User: The target is the sHSP domain of Arabidopsis thaliana AT-rich interactive domain-containing protein 3.

Target sequence: VTVVDVGPPADWVKINVQRTQDCFEVYALVPGLVREEVRVQSDPAGRLVISGEPENPMNPWGATPFKKVVSLPTRIDPHHTSAVVTLNGQLFVRVPLEQLE

Starting antibody Fv: VH: QVQLVQSGAEVKKPGASVKVSCKAFGYTDTSYFIHWVRQAPGQGLEWVGWIFMKNGLTNYAQKFQGRVTMTRDTSISTAYMELSRLRSDDTAVYYCARNGSGIIRLDIWGQGTMVTVSS VL: DIQMTQSPSSVSASVGDRVTIACRASESIGTYLNWYQQRPGKAPQLLIYAASKLASGVPSRFSGSGSGTDFTLTINSLQPEDFATYYCQQLDLASGTFGGGTKLEIK

The two are predicted to dock like this:
Amino acid sequence: VTVVDVGPPADWVKINVQRTQDCFEVYALVPGLVREEVRVQSDPAGRLVISGEPENPMNPWGATPFKKVVSLPTRIDPHHTSAVVTLNGQLFVRVPLEQLE
Amino acid sequence: QVQLVQSGAEVKKPGASVKVSCKAFGYTDTSYFIHWVRQAPGQGLEWVGWIFMKNGLTNYAQKFQGRVTMTRDTSISTAYMELSRLRSDDTAVYYCARNGSGIIRLDIWGQGTMVTVSS
Amino acid sequence: DIQMTQSPSSVSASVGDRVTIACRASESIGTYLNWYQQRPGKAPQLLIYAASKLASGVPSRFSGSGSGTDFTLTINSLQPEDFATYYCQQLDLASGTFGGGTKLEIK
């Protein structure tokens, strides 16, 4: 698994990826952001893109626009990838593996 | 083999709280969600929320935000749902259901717990 | 908030009939759509997930179709054990809205 920034580094967005038998569980710290400020996009080859557009430029946690590309080691199912931002500022993304079997 | 067993029926007065348990059998890890779904007598199904057993993350339907708390004890493979400030329209059967691996779906259900709220 | 509209609310049919139940979402939900069967006094049981995939152990006379906002459950050649209430559900990590149900009764 690799994680790279597109554009300015966003070291405050910490990303952890865990693999289960049939899914990747992806956690990202997005303090002060709500779900509507975060985009999650993916493709079947295992590319997962997490980006944020904070609406308040005076965000006290220092959040700025960011784009992270997460390269997952297997094929995945973008159509059933799901995400939620919890009340404590964590983005949780559940990424099922490809379902063609 | 895999099953969910819930605690017994509860009778409560308005204003009280209730805590329902859901014990999972036949599981070897914690990478699964327990969802809670309720059904008032003669009515349809209503989603309450979920807890992720691995780390305790939760998400609640907006209707229940502020009144529901979901917790778990992984040492005994048990999830809990606590609903506070009960009122008569909270009378329902409360189900727990598992979302395991793969595509999101509720594939294993508990037997249901009847909660009756009456003065 | 996603709303799920299920129709009809009830259907009378005979053994051997073909029955179609519809479910409509208030906005596109892709294929995040499940179908459940519930017999009186019992917990629901999963029939279909991802709009069209049969759950384990479900007979092939059940099928699901659709994507986006319009979804259908079809039961071919009804059997006596199929008389139950059927629910659709939108389900992702953010929400899990159920339709109002369709009661399938013997004619």

Reply: All structures and binding effects described here come from computer prediction, not laboratory measurement.

User: Number each chain sequentially, with H: for heavy, L: for light and no prefix for the target. In round 1, does H:S31N/H:G102S/H:R105P favour binding or disfavour it?

Reply: Disfavours it, the prediction says, so the starting design remains the baseline. H:N31 rests against T20, H:S102 hydrogen bonds to D22, and H:P105, like the arginine, has no lasting contact. The backbone bond to R94 shifts from H:102 to H:S101, which releases D22. Both H80 contacts from L:T31 and L:A50 disappear, perhaps outweighing the gains.

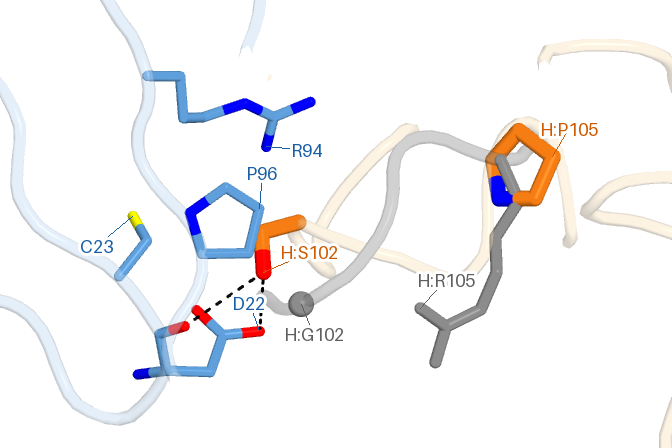
H:G102S/H:R105P with D22, C23, R94 and P96; close-ups show old side chains in gray, new ones in orange and target residues in blue. These views use one predicted model apiece and draw its polar contacts as dashes; the text counts only contacts that most of the models share.

User: Round 2 is H:F33M/H:S101Q/H:G102S. Is binding stronger or weaker?

Reply: Much weaker, as modelled. In the baseline, H:F33 lies against F92 and R94, H:S101 bonds to D22, and the H:G102 backbone bonds to R94. The variant cannot be placed reliably, so what becomes of these contacts is unknown.

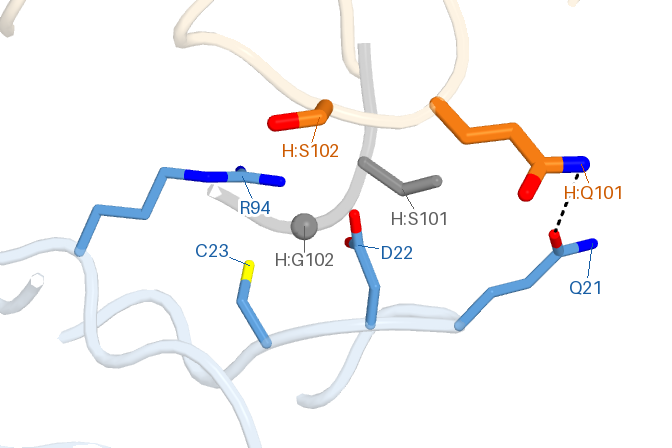
H:S101Q/H:G102S with Q21, D22, C23 and R94.

User: If round 3's H:D29S/H:F33L/H:I104N were built, would it beat the baseline?

Reply: Most likely, by the prediction, and it becomes the baseline. H:I104 only grazes S82 and R94, whereas asparagine hydrogen bonds to both, suggesting that an amide suits this polar patch. H:L33 gives up most of the phenylalanine's packing, and H:29 has no stable contact either way. L:L93 trades its backbone bond to S82 for contact with R94.

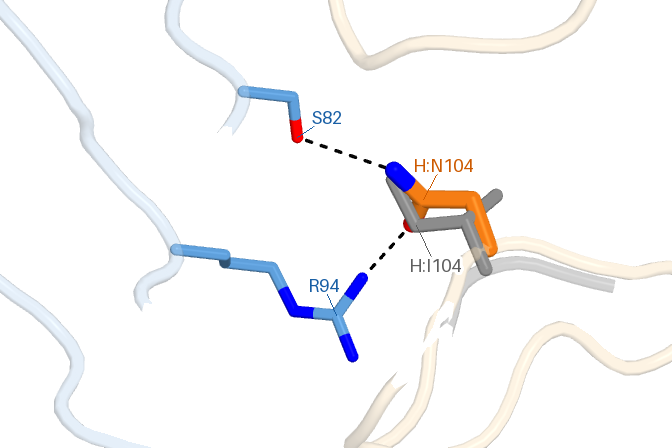
H:I104N with S82 and R94.

User: Does round 4's H:I103Q/L:L93M/L:A94F improve on that baseline?

Reply: No, predicted binding declines sharply. Beforehand, H:I103 touches H80 and Q99, L:L93 nestles among S82, A83, V84, F92 and R94, and L:A94 skims A83 and V84. Reshaping this packing may spoil the fit, but the new placement is too uncertain to tell.

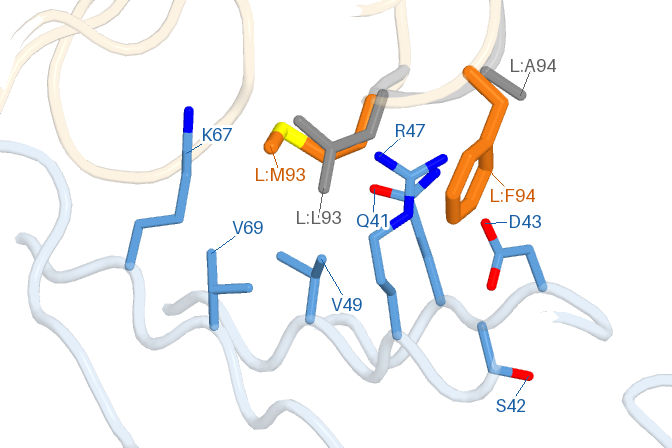
L:L93M/L:A94F with Q41, D43, R47 and V49, the old binder overlaid on the new pose.

User: With H:W50V/H:L57E/H:G102Y in round 5, does the antibody hold on as well as before?

Reply: No, it is expected to hold far less well, and no dependable pose emerges. The baseline covers V84 and F92 with H:W50, and Y27 and F92 with H:L57. Shrinking one and charging the other plausibly undermines that hydrophobic cover, while tyrosine may crowd the loop where H:G102 bonds to R94.

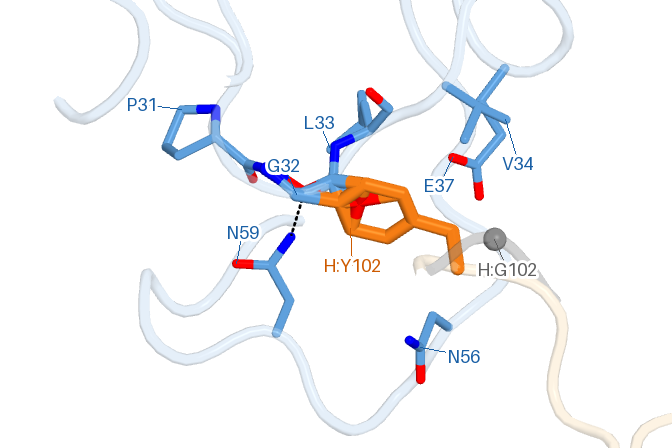
H:G102Y with P31, L33, V34 and E37, the old binder overlaid on the new pose.

User: Consider H:F52Y/H:S101G/H:I103V for round 6. Does it raise, lower or preserve binding?

Reply: Raises it slightly in the prediction, and all three changes carry forward. H:Y52 keeps the ring against E25 and F92 and adds a hydrogen bond to E25, a natural partner for its hydroxyl. That may offset the D22 bond lost with H:S101. The smaller H:V103 still reaches H80 and Q99.

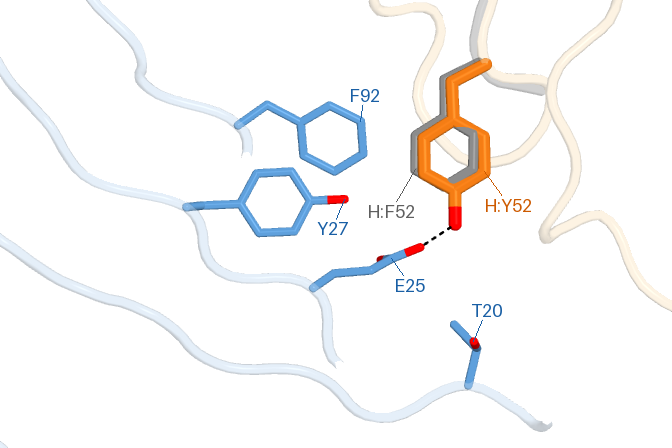
H:F52Y with T20, E25, Y27 and F92.

User: Does round 7's H:G102H/H:N104Q/L:L93W favour binding or disfavour it?

Reply: It is computed to disfavour it heavily. All three residues grow: H:G102 beside D22, C23, R94 and P96, H:N104 at its bonds to S82 and R94, and L:L93 in its seat by V84 and F92. Crowding is conceivable, but there is no trustworthy pose to single out a cause.

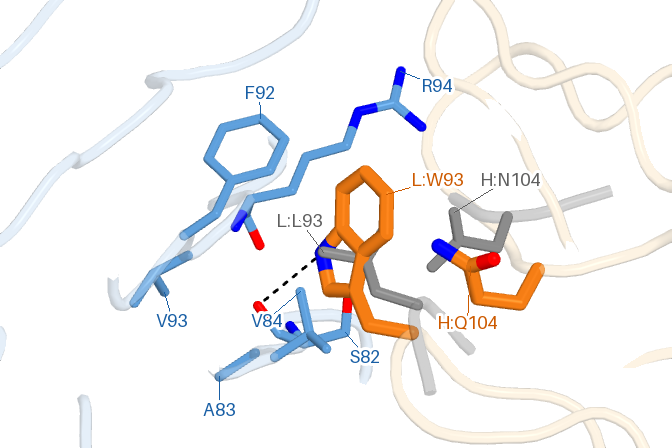
L:L93W/H:N104Q with S82, V84, F92 and R94.

User: Stronger or weaker for round 8, H:N55Y/H:N104E/L:L93V?

Reply: Weaker, by the prediction. H:Y55 replaces a hydrogen bond to Y27 with packing and bonds to Q18, which H:K54 releases. H:E104 exchanges the asparagine's bonds for a salt bridge to R94. L:V93 gains a backbone bond to S82 but no longer reaches F92. H:Y52 also leaves F92 and H:W50 leaves V84, so poorer hydrophobic cover may be the cost.

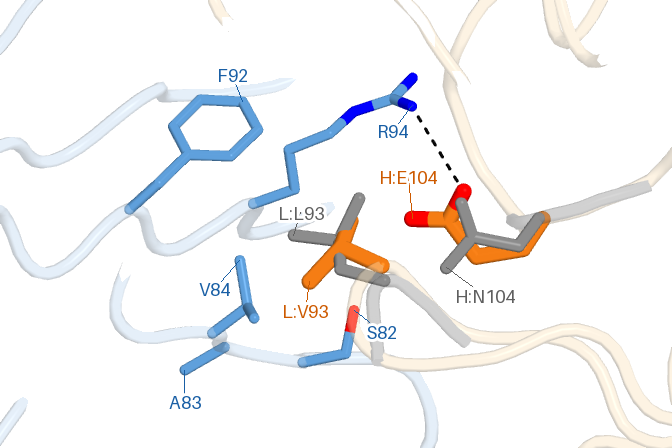
L:L93V/H:N104E with S82, V84, F92 and R94.

User: Would round 9's H:S31Q/L:Y32N/L:L93W outdo the baseline if built?

Reply: Probably not; it is predicted to fall far short. H:Q31 loses the serine's contact with T20. L:N32 merely brushes H79 and H80, where tyrosine packs and bonds to the H79 and T81 backbones. L:W93 keeps S82, F92 and R94 but loses A83 and V84, despite its larger size.

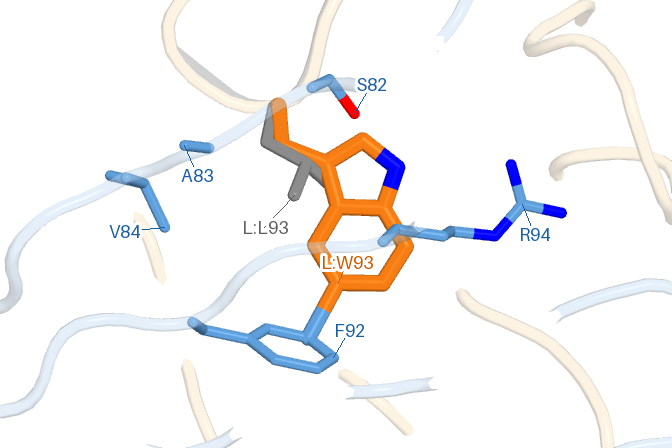
L:L93W with S82, A83, V84, F92 and R94.

User: Compared with the baseline, is binding improved by H:S31H/H:L33D in round 10?

Reply: No, modelled binding declines. H:D33 forms a salt bridge with R94, which the leucine hardly reaches, but H:H31 loses T20. The H:N104 bond to S82 also goes, along with some light-chain packing at H80 and T81. The ion pair may not repay these losses and the cost of stripping water from aspartate.

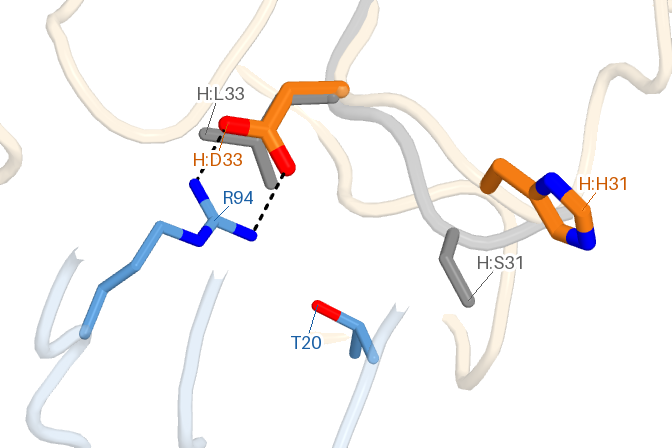
H:L33D/H:S31H with T20 and R94.

User: Does round 11's H:Y52S/H:G101Y still hold the target as well?

Reply: No, its predicted grip is far weaker. H:Y101 bonds to Q21 and leans on Q21 and D22, where glycine offers little contact. Serine, however, loses the H:Y52 contacts with E25 and F92, and packing at T20, T81 and V84 also suffers. The missing ring is a plausible cause, though it is not tested alone.

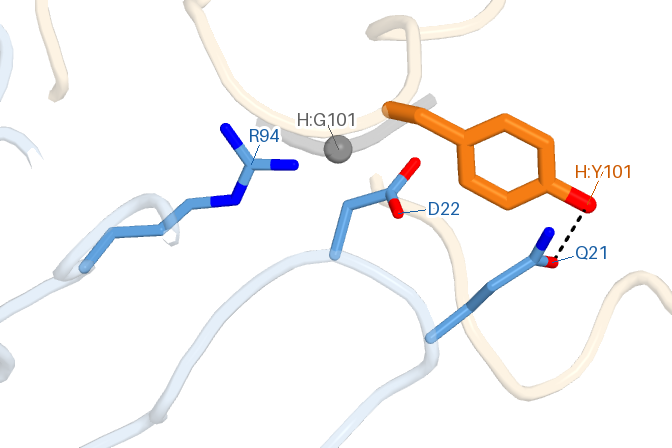
H:G101Y with Q21, D22 and R94.

User: Take H:L57M/H:G101Y/L:L93T for round 12. Is binding raised, lowered or preserved?

Reply: Greatly lowered, as computed. Both leucines normally touch F92, with H:L57 also against T86, while H:G101 sits lightly by D22 and R94. Small, polar threonine may be a poor substitute for L:L93, but the complex is too uncertain to show new contacts.

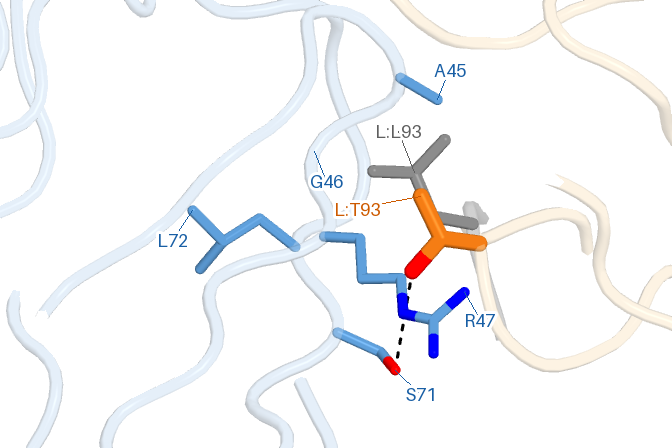
L:L93T with A45, R47, S71 and L72, the old binder overlaid on the new pose.

User: In round 13, is binding favoured or disfavoured by H:N59Y/H:G101D/L:A94V?

Reply: Disfavoured, according to the prediction. H:Y59 and L:V94 turn glancing contacts with V84 into packing. Unlike glycine, H:D101 hydrogen bonds to T20 and the backbones of Q21 and D22, but it also puts a negative charge beside D22. That repulsion may outweigh the added contacts.

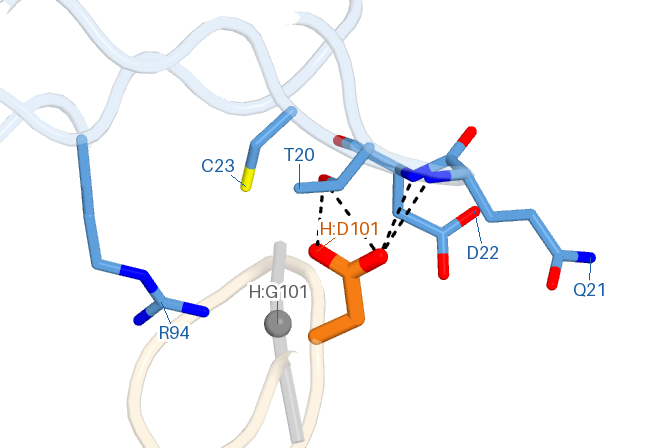
H:G101D with T20, Q21, D22 and R94.

User: Which word fits round 14's H:G102E/H:N104Y/L:T31S, stronger or weaker?

Reply: Weaker, by a wide predicted margin. Replacing glycine, H:E102 presses against Q99 and the like-charged D22. H:Y104 gains packing and a bond to the H80 backbone but forfeits the bonds to S82 and R94, and L:S31 loses the threonine's bond to H80. Repulsion and lost hydrogen bonds could both contribute.

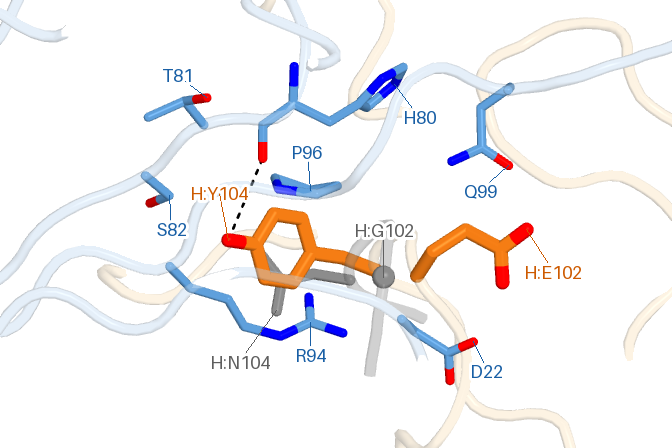
H:N104Y/H:G102E with D22, H80, S82, R94 and Q99.

User: Suppose round 15's H:N104Q/L:Y32K were built. Would it beat the baseline?

Reply: Most likely, yes; predicted binding improves, and this becomes the baseline. H:Q104 keeps the hydrogen bond to S82 but not to R94. L:K32 retains the tyrosine's packing against H80 and its bond to the T81 backbone, while letting go of H79. These contacts do not explain the gain. H:N104Q also appears in round 7, a reminder that a failed combination does not condemn each member.

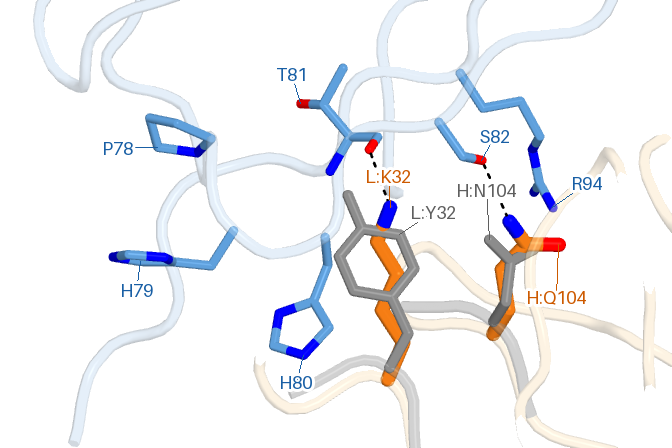
L:Y32K/H:N104Q with H79, H80, T81, S82 and R94.

User: Against that baseline, does H:V103I/H:Q104P improve binding in round 16?

Reply: No, computed binding is about on a par, so the baseline stays. Isoleucine covers H80 and Q99 as valine does. Proline loses the S82 bond, but H:G102 bonds to R94, L:K53 bonds to the E101 backbone and H:L57 meets T86, possibly compensating.

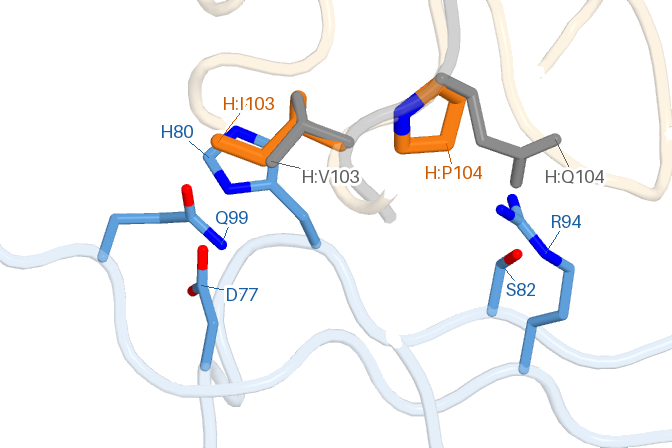
H:V103I/H:Q104P with H80, S82, R94 and Q99.

User: Does the antibody hold on as well with round 17's H:L33I/H:G101S/L:K32F?

Reply: No, less well in the prediction. H:I33 preserves packing against R94, but H:S101 trades the glycine's backbone bond to R94 for contact with D22. L:F32 lies against H80 and S82, yet its ring has no donor for the T81 backbone. H:Q104 also loses S82 and H:W50 loses V84, suggesting a wider loosening.

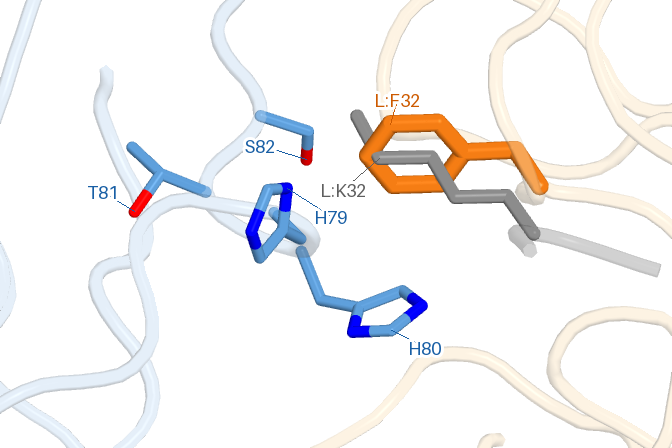
L:K32F with H79, H80, T81 and S82.

User: Consider round 18, H:S31N/H:W50E/H:V103H. Does it raise, lower or preserve binding?

Reply: It is predicted to lower it steeply, with no credible placement. The baseline has H:S31 on T20, H:W50 on V84 and F92, and H:V103 on H80 and Q99. Glutamate seems ill suited to the tryptophan's hydrophobic site, consistent with round 5, though neither round isolates that position.

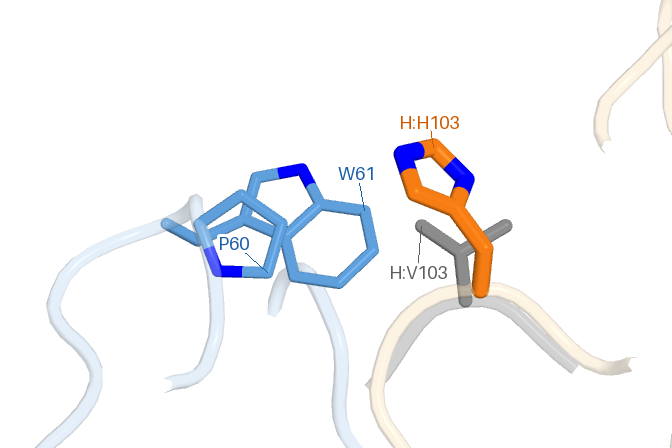
H:V103H with P60 and W61, the old binder overlaid on the new pose.

User: Does H:L33W/H:T58N/H:G102V favour or disfavour binding in round 19?

Reply: Strongly disfavours it, as modelled. H:W33 touches F92 instead of R94, while H:W50 and H:Y52 both lose F92, as though the new ring displaces them. H:V102 makes more contact than glycine, meeting D22, P96 and Q99 and bonding to R94 through its backbone. H:58 only skims T86 either way.

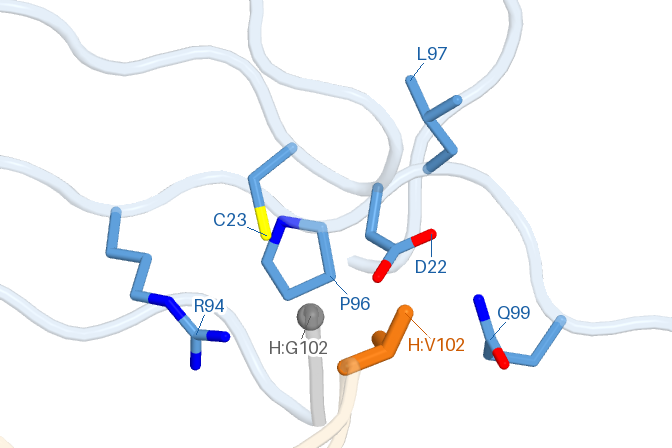
H:G102V with D22, R94, P96 and Q99.

User: Which design is best overall?

Reply: The round 15 design, which differs from the start by H:D29S/H:F33L/H:F52Y/H:S101G/H:I103V/H:I104Q/L:Y32K. It is predicted to bind far better than the start, with a confidently modelled interface.

Its sequence: VH: QVQLVQSGAEVKKPGASVKVSCKAFGYTSTSYLIHWVRQAPGQGLEWVGWIYMKNGLTNYAQKFQGRVTMTRDTSISTAYMELSRLRSDDTAVYYCARNGGGVQRLDIWGQGTMVTVSS VL: DIQMTQSPSSVSASVGDRVTIACRASESIGTKLNWYQQRPGKAPQLLIYAASKLASGVPSRFSGSGSGTDFTLTINSLQPEDFATYYCQQLDLASGTFGGGTKLEIK

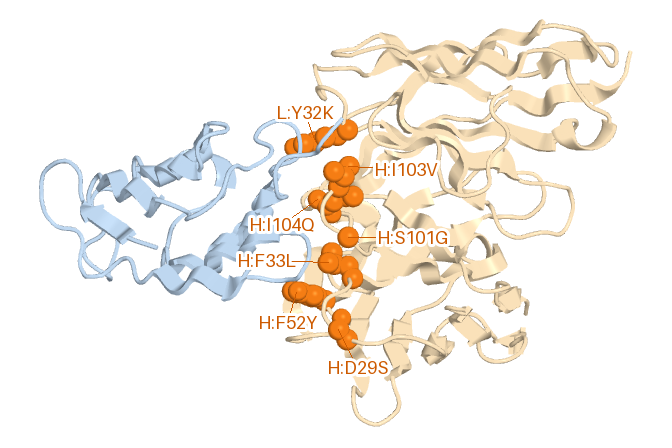
The whole final complex, with the target pale blue, the binder pale orange and side chains that differ from the start as orange spheres.

User: What does this target want from a binder?

Reply: The predictions favour hydrophobic cover around V84 and F92, supplied by aromatic H:W50 and H:Y52 and by leucines at H:57 and L:93. Polar partners border it: H:Y52 and H:K54 for E25, H:K54 for Q18, and H:N55 for Y27.

Near R94, they favour leucine at H:33 and glycines at H:101 and H:102. Valine or isoleucine at H:103 suits H80 and Q99, and an amide at H:104 suits S82, although a proline variant comes out about even. On the light chain, L:T31 bonds to H80, L:K53 pairs with E101, and L:32 does best with a side chain that both lies against H80 and donates a bond to the T81 backbone.

Because the changes come in groups, each preference is an inference. The predictions argue against acids beside D22, any side chain at H:102, replacing H:W50 or L:L93, and gaining new contacts at the expense of the packing around F92.